# Mutating a minibinder against an Lcl C-terminal domain-containing protein

The target, an Lcl C-terminal domain-containing protein from Burkholderiales: MDTPITSVTPAIGQLWPEQGGIFIGSRLIDGTVHHVIIPGGVEHDIKGVAFSDIDSAVAKVGDLNGHSDWRAPDREDLMLGWINGREHFQQTCSWDDTIYWSRTEYKDYAWAVDFEYGLVGYYYRTNEFRVRPVRSFIASSL

The starting binder, 92 residues long: GPAGRPPTLAEVDQLKKIAAELMRANGFGDEPIDFSPLSEEDAALLDRFFDYAKEKYGVDLRALAESGDNVRFANELFQAIKNAREEAEARQ

Computed backbone of the complex, before any changes:
């Protein structure tokens, strides 16, 4: 008797150990539904990162929680984090140390979220903010 | 009298909250900043800070707020508040 391979998608905000962290929701990427995972809490933040370095910073994470496909988030990933999982992000501590980069660009700016206040907007790329690795995978691949 | 004292750490923390509230209400579009969402107390603190930032840092935040370049306004405002915080921390 074969054991079922299919796992049940947990509720949004719950740990999904097989997928390497906390399930913060689903979104479209290139027209396909993906589930989005953060690896855990603030211990996974890469601090003091200028926008031009966010991809290289996440590349240094390598294997984490049984997965190696961690990437810098885009705007929609961070919005899922704010809406569905903000308690896992740095909401207070030192001043301005609550802002997270995304890969999303506008002119000479890049999009970020300040998790203390839920402020979303475009910032000078020379700012040094946090990067939270995320991973995503096609929902129908389960 | 003088150009006004530097903001205290408590005032700097409130200024960051004010700035976030203001930008949340206005967005990063092309319309001049609408200050009407702010309380009288918050507007007065921000107004005094605009004077301070112009004198101390040479940045005319009122002109930026009126310009409709709200991305630049927000970035310069937050940088000015960060500078004021660093100065306030150094005074402790």

The site is rich in aromatic side chains. A target strand carries L119, G121, Y122 and Y123, while nearby loops supply W95, Y109, Y117, Y124 and the acidic D96 and E116. The binder meets this surface with helix 1, a loop and helix 4. None of these binders has been made or tested, and every structure and binding effect is a prediction.

Each round mutates the current lead, initially the starting binder, and compares the variant with it.

Round 1. The R72W/K82E variant's predicted grip on the target is far looser, with no reliable pose. In helix 4, R72 only grazes target Y109 and Y124, while K82 lies against W95 and forms a salt bridge with D96. Glutamate would put like charges together there, a plausible cost, though the bulky tryptophan may contribute.

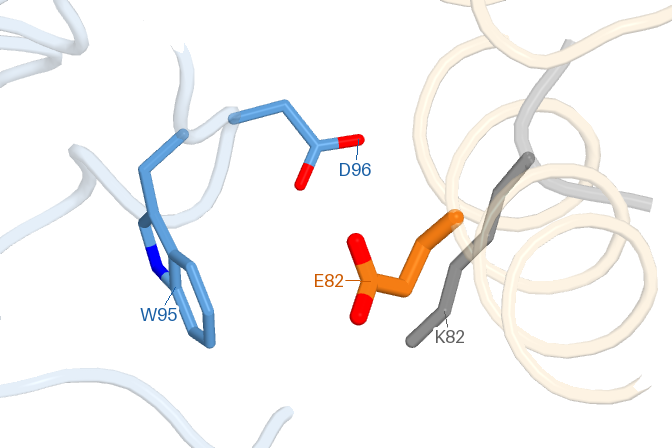
K82E beside target W95 and D96, with the old side chain gray, the new one orange and target residues blue. Here and below, any dashes link polar atoms that lie close in one sampled model; a bond that most other predictions lack is treated as absent in the text.

Round 2. Modelled binding after A20S, V71S, N75L and K82A is much weaker, and the pose is uncertain. In the lead, A20 touches target Y117, V71 rests on Y109 and Y122, and N75 hydrogen-bonds to the backbone of Y122 and Y124. The mutations make two nonpolar contacts polar and remove both N75's amide and K82's charge, so no single cause stands out.

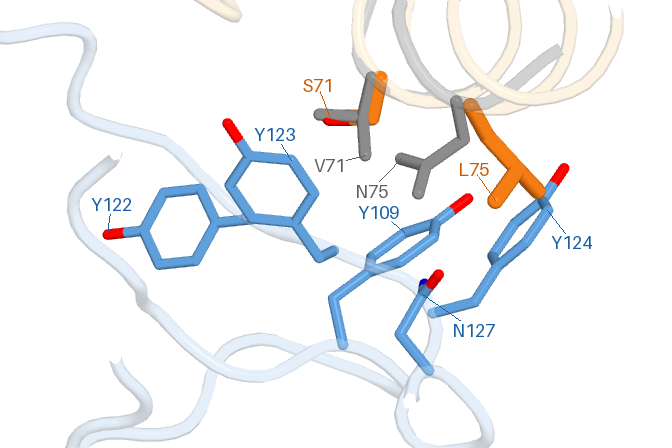
N75L and V71S, overlaid on the earlier pose, near target Y109, Y122 and Y124.

Round 3. After N75D, the binder is expected to bind far more loosely, and it has no dependable pose. Asparagine's amide can both donate and accept hydrogen bonds. Aspartate has nearly the same shape but only accepts, and it brings a charge. The target backbone at Y122 and Y124 probably needs the donor too.

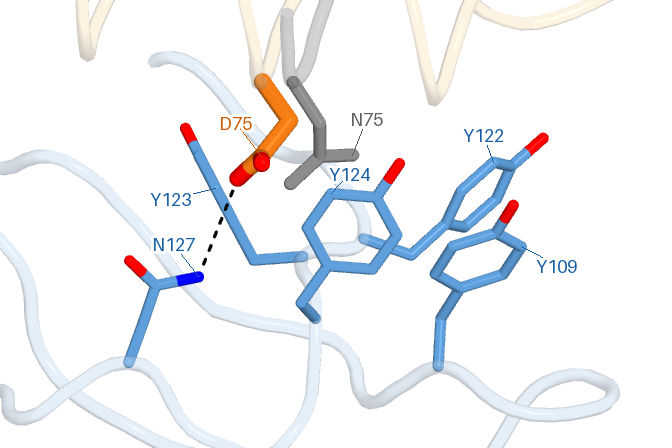
N75D with target Y122, Y123, Y124 and N127.

Round 4. N75S is predicted to make the binder bind the target worse, again without a trustworthy pose. The drop is smaller than with aspartate. Serine is neutral and can donate a hydrogen bond, but is probably too short to bridge the two target backbone positions.

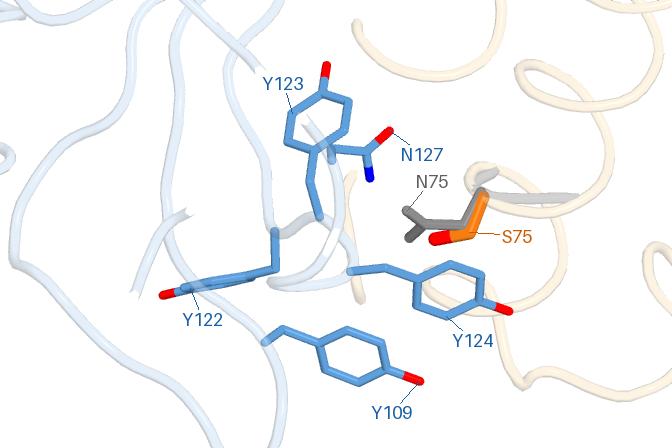
N75S, overlaid on the earlier pose, beside target Y122, Y123 and Y124.

Round 5. For K17W, F28Y, N75M and E76V, the computed binding outlook is strongly negative, with the pose unresolved. In the lead, K17 touches target Y117, the loop residue F28 covers G121, and E76 hydrogen-bonds to Y124. Methionine and valine cannot replace the polar bonds of N75 and E76, which may explain the loss, although the two new aromatics could also matter.

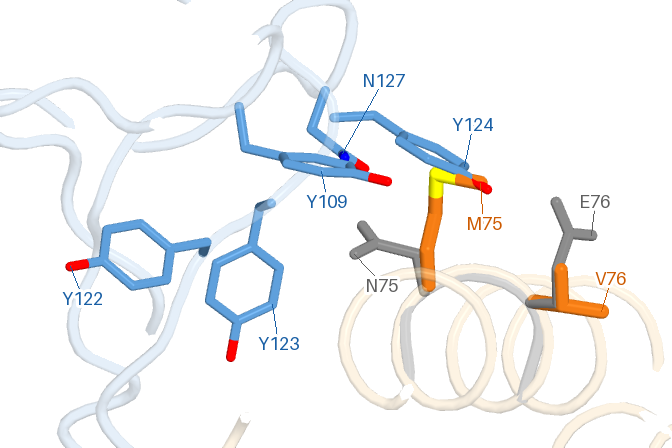
N75M and E76V, overlaid on the earlier pose, near target Y122, Y124 and N127.

Round 6. The R24H/V71I/R72K/F78M variant's modelled grip is tighter than before. The larger I71 keeps target Y109 and Y122 and also reaches Y106. Flexible M78 settles against Y123, where F78 met L119. H24 gives up arginine's hydrogen bond to the Y117 backbone and just brushes L119, while K72 stays peripheral. Binder K16 also gains a hydrogen bond to the W95 backbone. A closer fit to the tyrosines may be responsible, but no mutation is tested alone. All four enter the current lead.

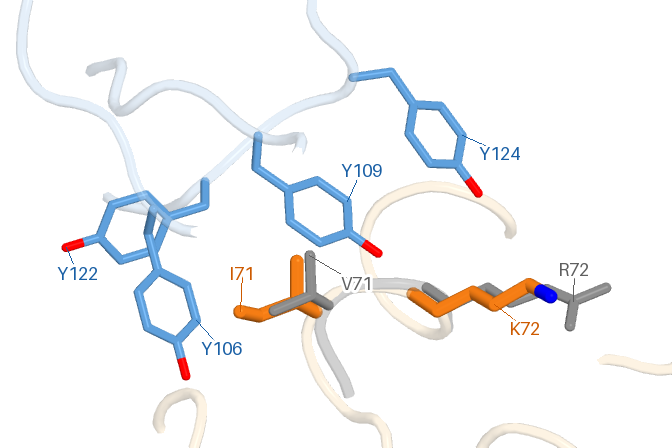
V71I and R72K with target Y106, Y109, Y122 and Y124.

Round 7. Predicted binding after K16L, H24L, K72P and R85E is much weaker, and no pose is convincing. Leucine can make neither K16's bond to the target W95 backbone nor its salt bridge with E116. Proline may distort helix 4, and R85E puts an acid where arginine lay against W95. Any of these could outweigh changing H24's faint contact.

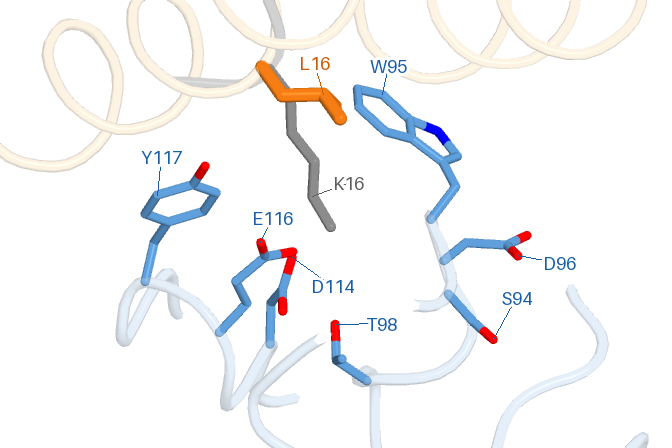
K16L, overlaid on the earlier pose, near target W95, D114 and E116.

Round 8. After K16R and K82Y, the binder is expected to hold far more loosely, with its placement in doubt. Arginine keeps the charge at 16, but its broad tip may not fit where lysine meets target W95 and E116. Tyrosine at 82 cannot form the salt bridge with D96. Either or both may be at fault.

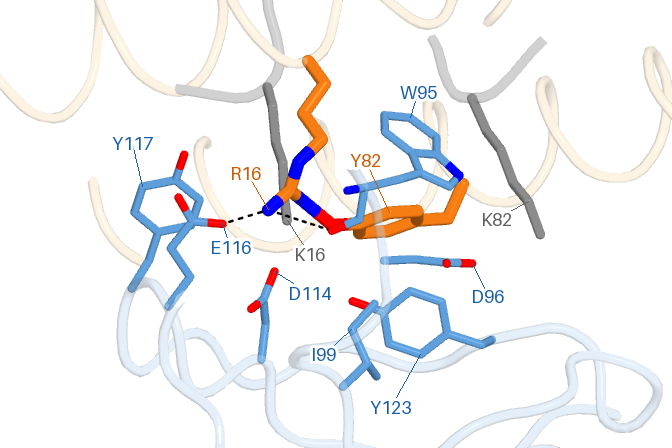
K16R and K82Y with target W95, D96 and E116.

Round 9. A20L with N75H makes the binder bind much worse in the prediction, which settles on no clear pose. Leucine adds bulk where alanine already touches target Y117. Histidine can donate and accept hydrogen bonds, but its ring probably cannot present them to the Y122 and Y124 backbone as asparagine does.

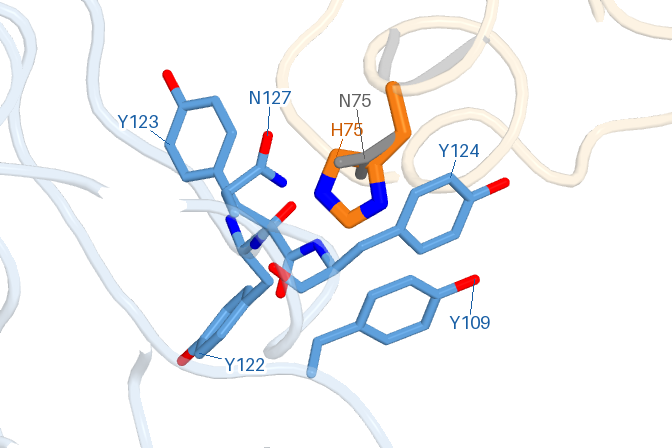
N75H, overlaid on the earlier pose, beside target Y122, Y123 and Y124.

Round 10. For K54A and E89V, the predicted binding outlook is positive. Position 54 in helix 2 and position 89 in helix 4 have no lasting target contact before or after. Binder H24 now rests more fully on target L119, but the contacts do not explain how these mutations help. Both join the current lead.

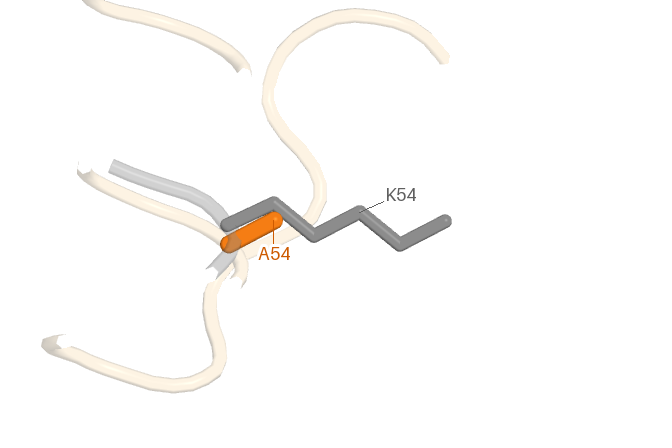
K54A, with no target residue close enough to draw.

Round 11. The A20F/K82N variant's computed grip is far looser. F20 extends beyond target Y117 to I99, D114 and L119, while binder H24 loses its packing on L119. N82 scarcely reaches W95 or D96, and the salt bridge is gone. The added contacts do not rescue the pair, and the ring may be crowding helix 1 against the target.

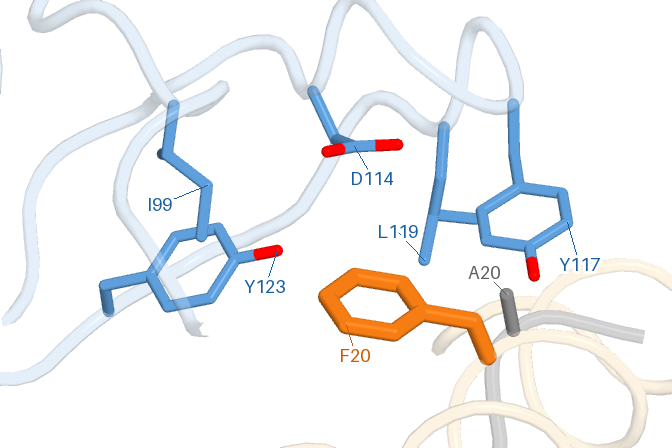
A20F among target I99, D114, Y117 and L119.

Round 12. Modelled binding after A20Q, I71V, N75H and M78R is much weaker, with no credible pose. The variant enlarges position 20, trims the side chain that reaches target Y106, replaces N75's amide and puts a charge where methionine lies on Y123. Their effects cannot be separated.

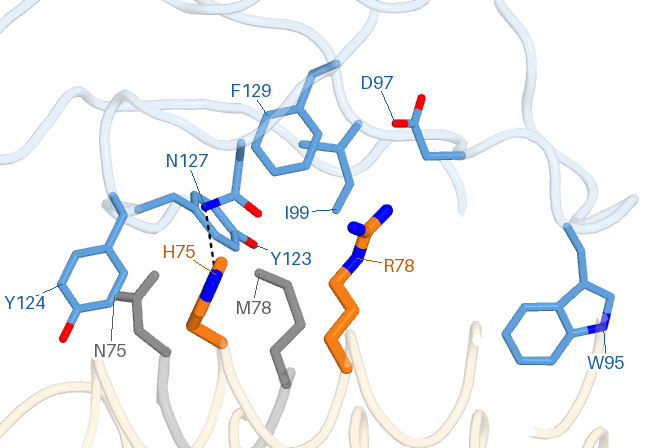
M78R and N75H near target W95, D97, Y123 and Y124.

Round 13. After N75L, the binder is predicted to bind far more loosely. Leucine lies against target Y109, Y123 and Y124 but makes neither backbone hydrogen bond. Binder H24 and E76 also lose packing, on L119 and Y124 respectively, although K16 gains a salt bridge with D114. Since leucine is close to asparagine in size, this single mutation suggests that the amide matters more than filling the space.

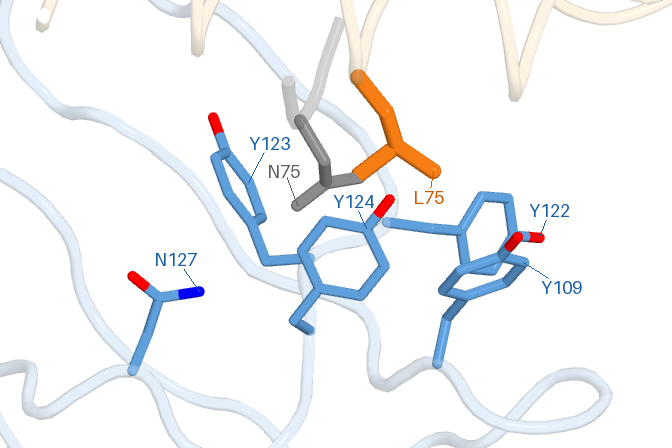
N75L with target Y109, Y122, Y123 and Y124.

Round 14. F28L with K72R is expected to make the binder bind much worse. L28 touches target Y122 instead of G121, while the restored R72 only skims Y109 and Y124, as lysine did. Glycine leaves an open patch on a strand that a flat ring covers well, so losing F28 is the likelier cause, though it is not isolated.

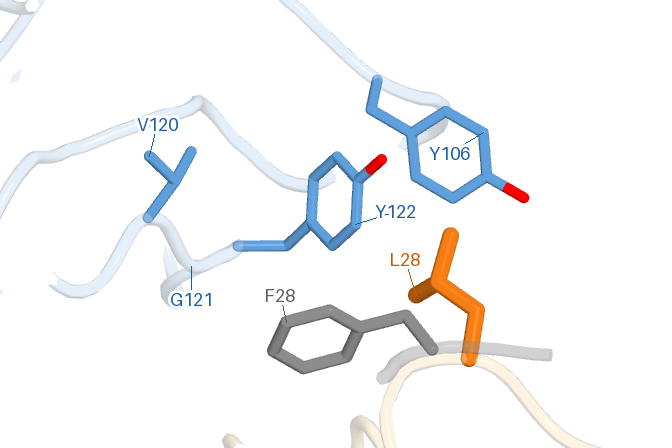
F28L beside target V120, G121 and Y122.

Round 15. For E21A and E31R, the modelled binding outlook is favorable. Neither position, in helix 1 and a loop respectively, touches the target consistently before or after. A more positive binder might suit the acidic residues around the site, but no contact confirms this. The current lead takes both mutations.

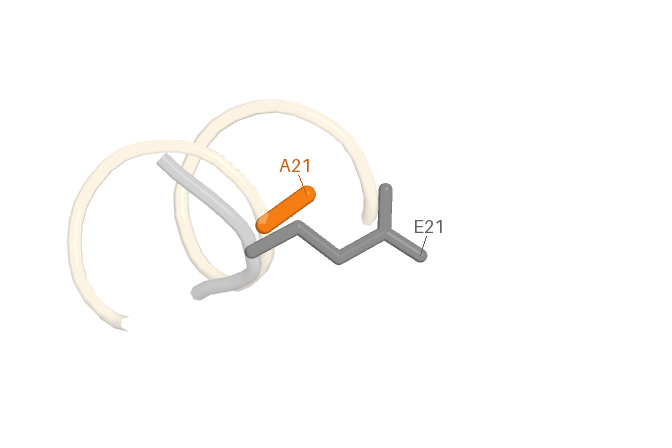
E21A, with no target residue near enough to be shown.

Round 16. The K16Y/R85H variant's predicted grip is much looser. Y16 lies on target W95 and D96, without lysine's backbone hydrogen bond or E116 salt bridge. H85 still touches W95, but binder I81 loses that contact, and M78 moves from Y123 to D96. Losing polar bonds and disturbing the packing around W95 could both contribute.

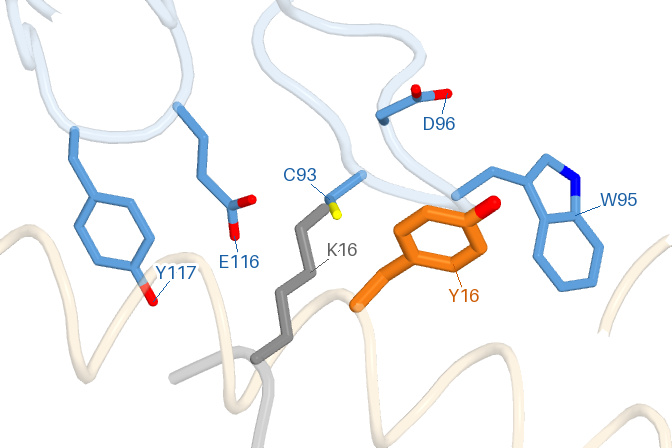
K16Y with target W95, D96 and E116.

Round 17. Computed binding after N75I and I81S is far weaker. I75 touches target Y109, Y122 and Y124 without hydrogen bonds, and binder I71 loses Y109. S81 still meets W95 but offers less nonpolar surface. New bonds from binder K16 to target T98 and D114 do not compensate. The result fits the earlier replacements of N75, though serine may add to the cost.

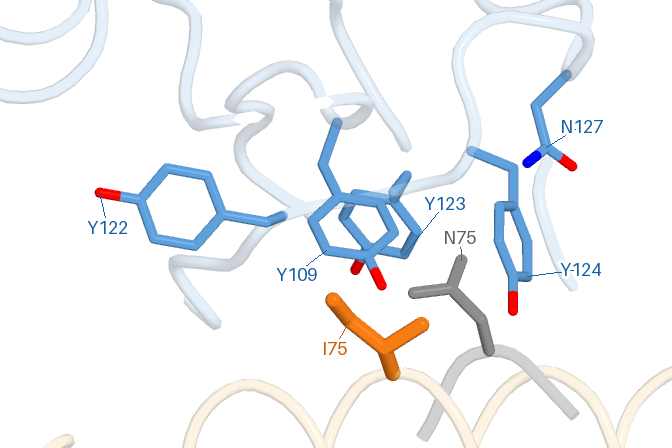
N75I among target Y109, Y122, Y123 and Y124.

Round 18. After A20G, the binder is predicted to bind tighter. Alanine rested on target Y117, whereas glycine only brushes Y117 and W95. Binder K16 now hydrogen-bonds to the C93 backbone and touches S94, giving up its E116 salt bridge. Binder F28 gains L119, while M23 loses L119 and V12 loses W95. Removing the methyl group probably lets helix 1 settle differently, enough to offset glycine's usual cost in a helix. The mutation is kept.

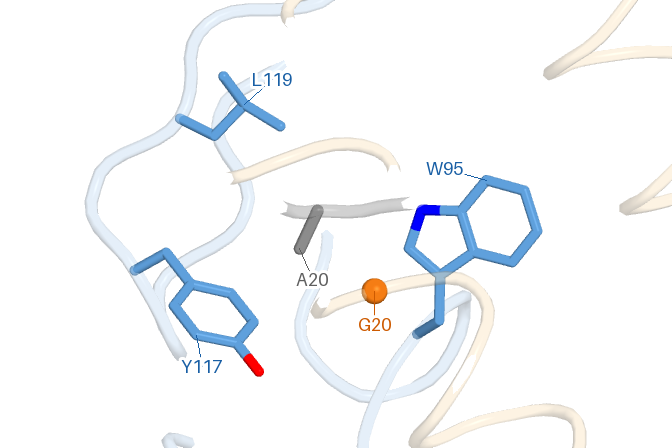
A20G near target W95, Y117 and L119.

This last lead is the best design overall, carrying A20G, E21A, R24H, E31R, K54A, V71I, R72K, F78M and E89V. Its predicted binding is far better than the starting binder's, and its interface is modelled with confidence.

The final binder: GPAGRPPTLAEVDQLKKIAGALMHANGFGDRPIDFSPLSEEDAALLDRFFDYAAEKYGVDLRALAESGDNIKFANELMQAIKNAREEAVARQ

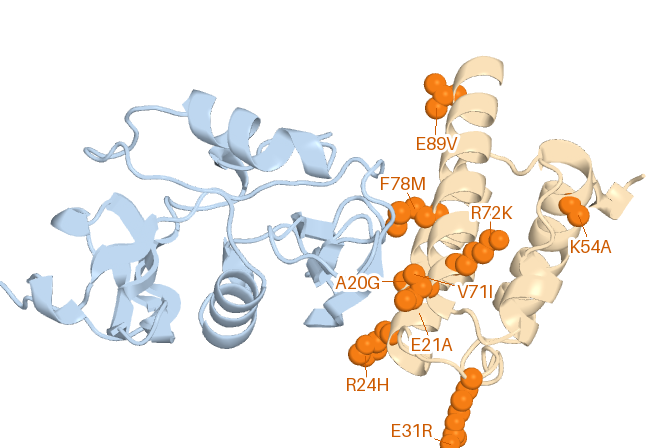
The final complex, with the target pale blue, the binder pale orange and side chains that differ from the start as orange spheres.

Above all, the predictions favor asparagine at binder position 75, where it bonds to the backbone of target Y122 and Y124 and, in the final design, to N127. Aspartate, serine and leucine each lower predicted binding on their own. Next to it, E76 adds a hydrogen bond to Y124.

Around this polar anchor, the predictions favor nonpolar side chains against the target's aromatics. Binder I71 meets Y109 and Y122, F28 covers the strand around G121, and M78 reaches W95, Y123 and F129. Binder A19, L77 and I81 also surround W95, while H24 rests on Y117. Position 20 does best with glycine, and lysine is favored at 16, where it can reach the backbone of the W95 loop.

The changes to avoid are any replacement of N75 and, more tentatively, added bulk at 20 or the loss of K16, F28 or K82. Those last lessons come from combined mutations, and K82 is not among the final design's main contacts. Positions away from the interface are also worth exploring, since two pairs of such mutations improve predicted binding without steadily touching the target.